# Fitting a nanobody to a DinB-like domain

The surface covered by the binder was a largely helical face of a DinB-like domain-containing protein, where exposed hydrophobic side chains lay among lysines, arginines and glutamates. The binder was a nanobody that reached this face with its three variable loops, CDR1, CDR2 and CDR3.

Target sequence: MTAKLEHLALFSGKIRDSSPKRFEQVPDGQENIRLLPDAMSMADLLVHLIQSDKVLFSILKTKHIPENRGQPQLAKTIERAEYDPLHHEFRQRKGMGHQFIVGLSEEQLQTNITSKRMGGLTTMPLLEALYGFLDHEIHHRSKLALYLNHLSI

Starting nanobody: QVQLVESGGGLVQPGGSLRLSCAASGFIYRIDAMGWYRQAPGKQRELVARFDFFGSTDYADSVKGRFTISGDNAKNTVYLQMNSLKPEDTAVYYCNAARFTTPNIYDTEDYWGQGTQVTVSS

Residues are numbered sequentially along each chain, without an antibody numbering scheme. All structures and binding effects here were computed, and would need experiments to confirm them.

At the start, CDR1 placed F27 and Y29 around target L86, while its R30 and D32 formed salt bridges with target E89 and R93, respectively. CDR2 followed the target helix from Q51 to K61, and P103 of CDR3 rested on target Q99 and F100. Each mutant was made from, and compared with, the current lead, initially this starting nanobody.

## The CDR2 edge and the charges facing CDR1

The mutation S56->N in CDR2 weakened predicted binding, and the starting design was kept. Serine had rested against target K61, but the mutant could not be placed reliably on the target, so its contacts offered no explanation.

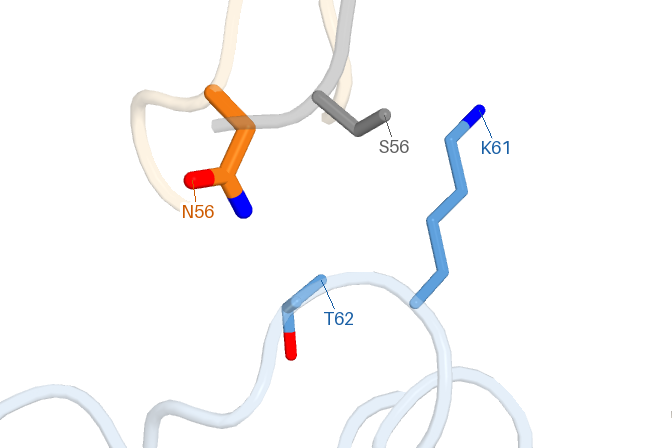
Binder S56->N beside target K61 and T62, with the old side chain gray, the new one orange and target residues blue. Here and below, any dashes link polar atoms that lie close in one sampled model; the text goes by what most predictions agree on, which may be fewer bonds.

With R30->S in CDR1, predicted binding was far stronger. Serine gave up the salt bridge to target E89 but kept the backbone hydrogen bond to target R93. Elsewhere, binder F100 gained packing on target F57, and binder P103 on target M96. A long, positive side chain near target R93 may have cost more than its salt bridge returned. This mutant became the current lead.

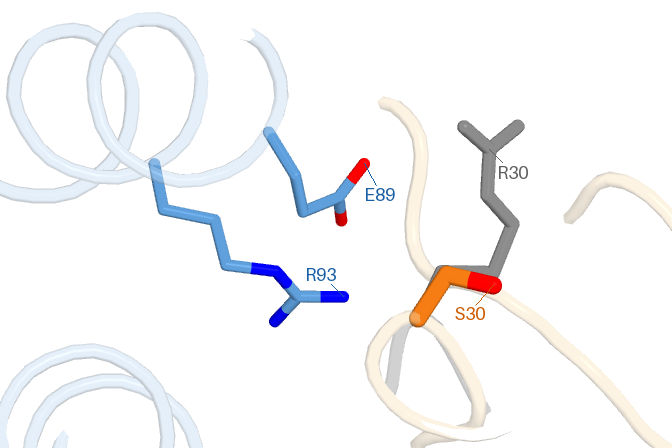
Binder R30->S with target E89 and R93.

Combining Y29->L in CDR1 with F53->H and F54->Y in CDR2 was predicted to be very damaging, and the mutant was dropped. In the current lead, Y29 lay on target V47, E82 and L86, F53 lay on target Q51 and K54, and F54 had no consistent partner. The mutant found no dependable binding position, and no single mutation could be blamed.

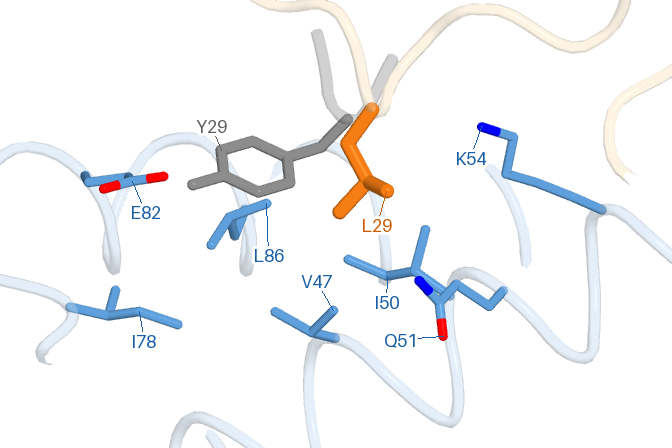
Binder Y29->L among target residues including V47, K54, E82 and L86.

## CDR3 and the patch around target F57

The mutations S56->D and T57->S in CDR2, with I105->P in CDR3, left predicted binding about the same and were not carried forward. Aspartate formed a salt bridge with target K61, which serine had only grazed, and binder position 57 still made no steady contact. Proline kept the packing on target K61 but lost target F57. Binder F54 gained target S58, while binder P103 lost target M96 and Q99, so gains and losses may have cancelled.

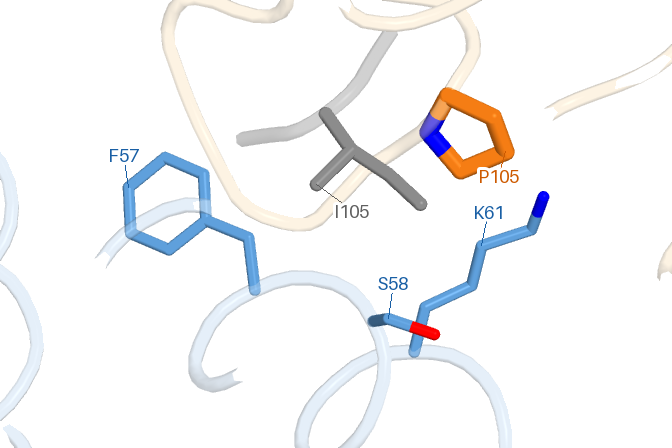
Binder I105->P with target F57, S58 and K61.

The CDR3 mutant carrying T101->V, T102->S and P103->M was more likely to bind, by the model, and became the current lead. Proline had covered target M96, Q99 and F100, whereas methionine lay on target F57, L60, K61 and F100. Binder residues 101 and 102 touched the target only lightly, before and after. Binder F54 gained target S58, and binder D58 lost its salt bridge to target K61. Reaching the hydrophobic target pair F57 and L60 plausibly helped, although the three mutations were not separated.

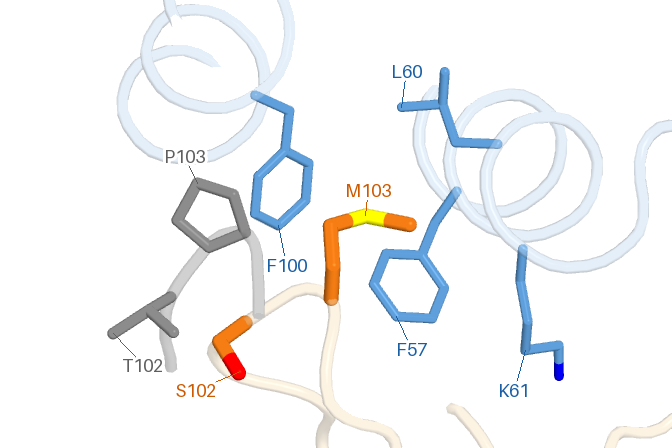
Binder P103->M and T102->S near target F57, L60, K61 and F100, with the old binder laid onto the new pose.

Together, S30->L in CDR1, S56->D in CDR2 and M103->P in CDR3 gave weaker predicted binding, so the current lead stood. Leucine preserved the backbone hydrogen bond to target R93, and this time aspartate merely brushed target T62. Proline returned to target Q99 and F100, leaving F57, L60 and K61, while binder F27 lost target E89. Either loss of packing could have contributed.

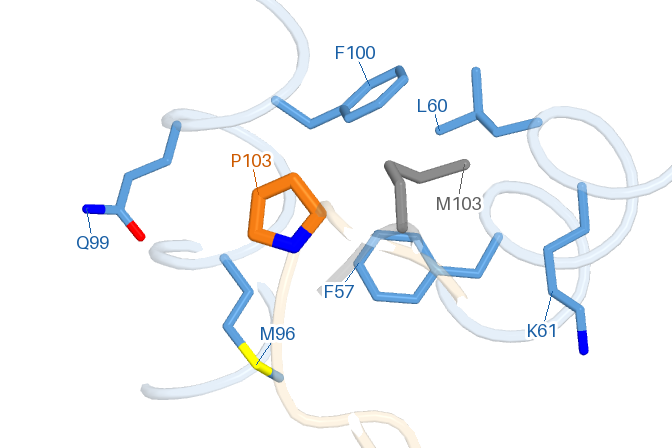
Binder M103->P with target F57, L60, K61, M96, Q99 and F100.

## Aromatic side chains across the interface

The CDR1 mutation Y29->N made the nanobody far less likely to bind, by the model, and was discarded. Tyrosine had packed against target V47, E82 and L86 and hydrogen bonded to K76 and E82, while its backbone bonded to target K54. No convincing complex emerged with asparagine, which was probably too short and polar to replace the ring.

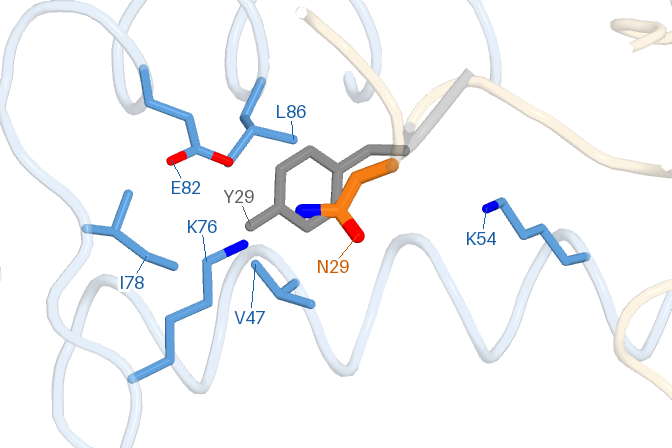
Binder Y29->N with target V47, K54, K76, I78, E82 and L86.

In CDR3, F100->A was predicted to be severely damaging and was not adopted. The binder's phenylalanine had rested on target F57, and without it the nanobody had no reliable placement. Contact between the two rings seemed to matter in this version of the loop.

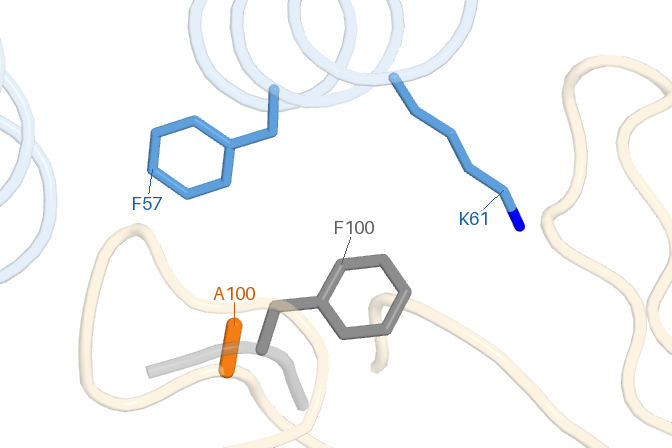
Binder F100->A beside target F57 and K61.

When F27->W and D32->I in CDR1 joined F54->I in CDR2, predicted binding was much weaker, and the current lead was retained. Binder F27 had covered target P85, L86 and E89, and binder D32 had paired with target R93. Binder F54 had bridged the target's helix at K54, V55 and S58 and its loop at P66, R69 and G70. The mutant altered two packing groups and removed a charge, but its position was too uncertain to show which mattered.

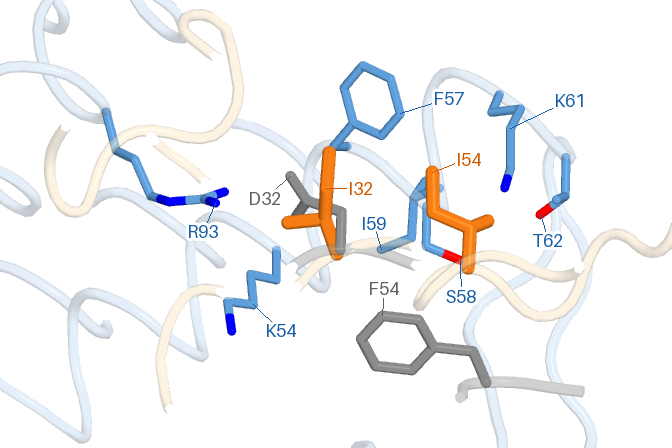
Binder F54->I and D32->I laid onto the earlier design's pose, near target residues including K54, S58 and R93.

On its own, F54->A in CDR2 weakened predicted binding and was set aside. Of the ring's target partners, alanine retained only P66. Binder F53 picked up target Q51 and K54, binder D52 traded its salt bridge with target K61 for a hydrogen bond to S58, and binder F100 lost target F57. These rearrangements apparently could not replace a large side chain between helix and loop.

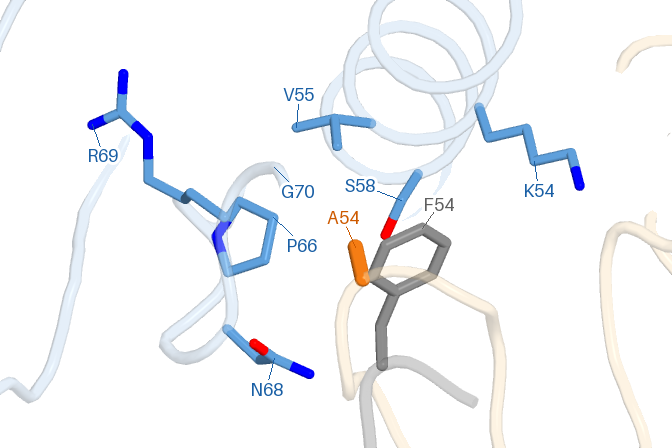
Binder F54->A with target K54, V55, S58, P66, N68, R69 and G70.

## Binder position 100 and the neighbouring loops

A mutant combining F100->A, M103->P and E109->D, all in CDR3, was predicted to be advantageous and became the current lead. Alanine still packed against target F57, proline kept methionine's contacts with target F57, L60, K61 and F100, and binder residue 109 had no steady partner either way. In CDR2, D52 exchanged its salt bridge to target K61 for a hydrogen bond to target S58, S56 bonded to target K61, and F54 added target Q51. Binder I105 lost target K61.

The same alanine had been predicted to be very damaging alone, and the same proline had appeared in a poorer mutant. Perhaps the small residue and the rigid one together let the loop settle differently, although a role for E109->D could not be excluded. A mutation's effect depended on the sequence around it.

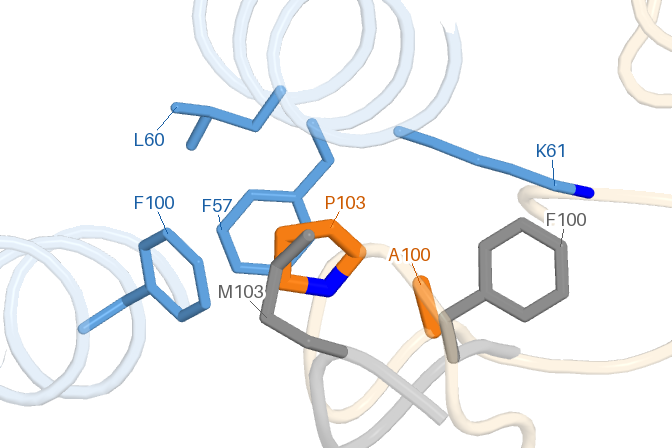
Binder M103->P and F100->A with target F57, L60, K61 and F100.

After F27->Y and I31->V in CDR1 and A100->S in CDR3, predicted binding fell sharply, and none was kept. Binder F27 had lain across target E82, P85, L86 and E89, the I31 backbone had bonded to target K54, and A100 had touched target F57. New hydroxyl groups at two packing sites may have been unfavorable, but there was no trustworthy complex in which to check this.

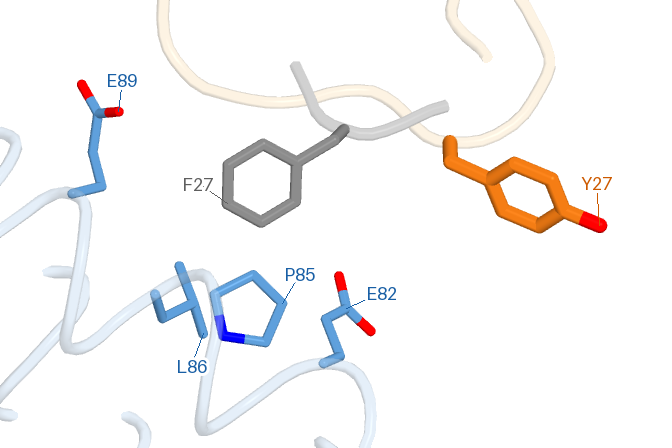
Binder F27->Y laid onto the earlier design's pose, with target E82, P85, L86 and E89.

The CDR3 mutant A100->W was less likely to bind, by the model, so alanine stayed. Tryptophan kept target F57 and also reached target K54 and S58. These contacts did not explain the decline, and touching more of the target was evidently no guarantee of improvement.

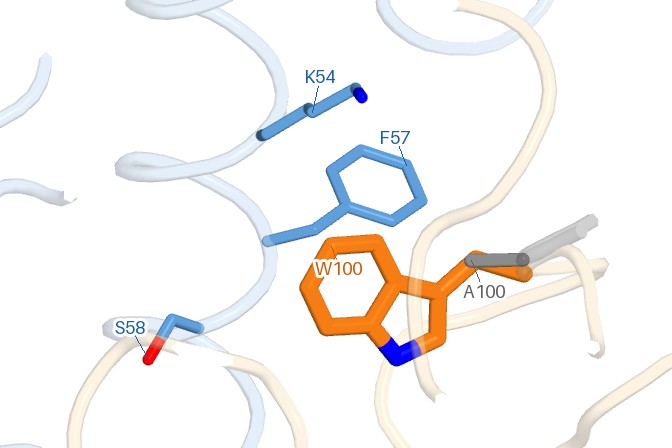
Binder A100->W with target K54, F57 and S58.

## CDR1 and the surface around target L86

Making F27->G and I31->V in CDR1 along with F54->I in CDR2 was predicted to be highly damaging, leaving the current lead unchanged. Glycine removed the ring that had covered target P85 and L86, valine shortened the residue whose backbone bonded to target K54, and isoleucine replaced the ring spanning the target's helix and loop. Lost packing was a plausible cause, though the mutant could not be positioned with confidence.

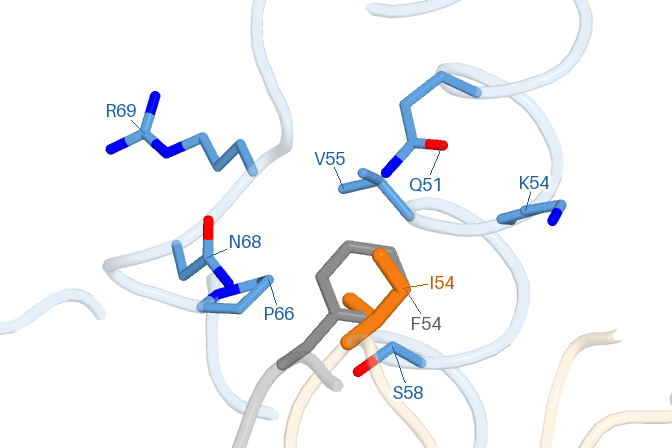
Binder F54->I with target Q51, K54, V55, S58, P66, N68 and R69.

For Y29->H and I31->L in CDR1 with S102->H in CDR3, predicted binding was far weaker, and the mutant was rejected. H29 still lay on target V47 and L86, and both backbone hydrogen bonds to target K54 survived, but the bond to target E82 disappeared. H102 packed against target F100, where serine had only skimmed target F57. Binder D52 lost target S58, and binder A100 lost target F57, so the cost may have been spread over all three loops.

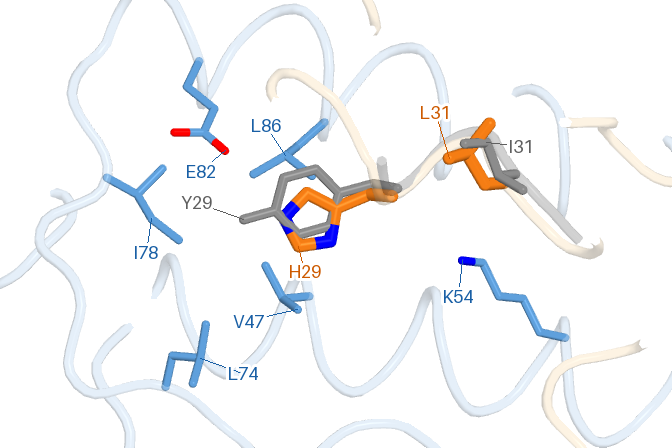
Binder Y29->H and I31->L among target residues including V47, K54, E82 and L86.

The mutant with F27->L and Y29->F in CDR1 and S56->G in CDR2 was much less likely to bind, by the model, and was not retained. Leucine kept target P85 and L86 but lost E82 and E89. Phenylalanine preserved tyrosine's packing but lacked the hydroxyl to bond with target E82, and glycine gave up the bond to target K61. At target S58, a backbone hydrogen bond from binder F54 replaced that residue's packing and the bond from binder D52. The repeated loss of the bond to target E82 suggested, without proving, that the tyrosine hydroxyl mattered.

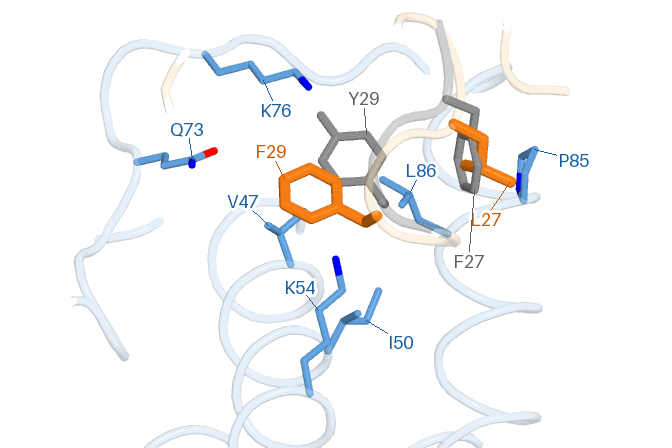
Binder Y29->F and F27->L among target residues including V47, K54, P85 and L86.

## The whole interface

The best design carried R30->S, F100->A, T101->V, T102->S and E109->D, with proline restored at position 103. Its predicted binding was far stronger than that of the starting nanobody, and its interface was modelled with confidence.

Final nanobody: QVQLVESGGGLVQPGGSLRLSCAASGFIYSIDAMGWYRQAPGKQRELVARFDFFGSTDYADSVKGRFTISGDNAKNTVYLQMNSLKPEDTAVYYCNAARAVSPNIYDTDDYWGQGTQVTVSS

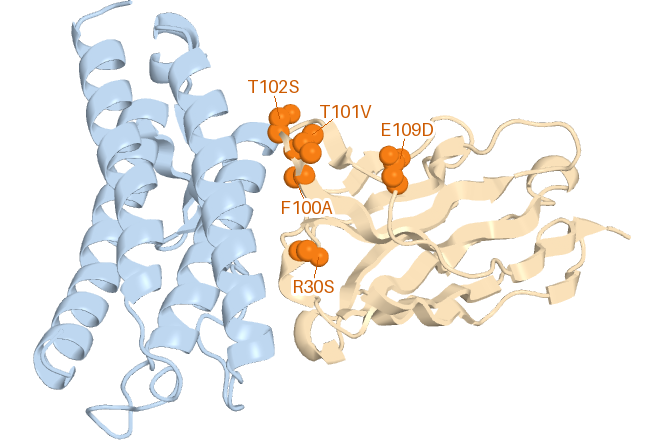
The final complex, with the target pale blue, the binder pale orange and side chains that differ from the start as orange spheres.

The predictions favored three aromatic anchors on the binder: F27 over target P85 and L86, Y29 on target V47 and L86 with a hydrogen bond to E82, and F54 between the target's helix and loop. Single mutations supported Y29 and F54, whereas F27 was only changed in combinations. Around them, the best design paired binder D32, D58 and R99 with target R93, K61 and E89, respectively, and hydrogen bonded binder D52 and S56 to target S58 and K61.

The predictions also favored serine over arginine at binder position 30, and nonpolar CDR3 side chains against target F57, L60 and F100, best supplied by A100 and P103 in a loop that also carried D109. They argued against shrinking the aromatic anchors, against asparagine at binder position 56 or tryptophan at 100, and against introducing A100 alone into the loop bearing M103.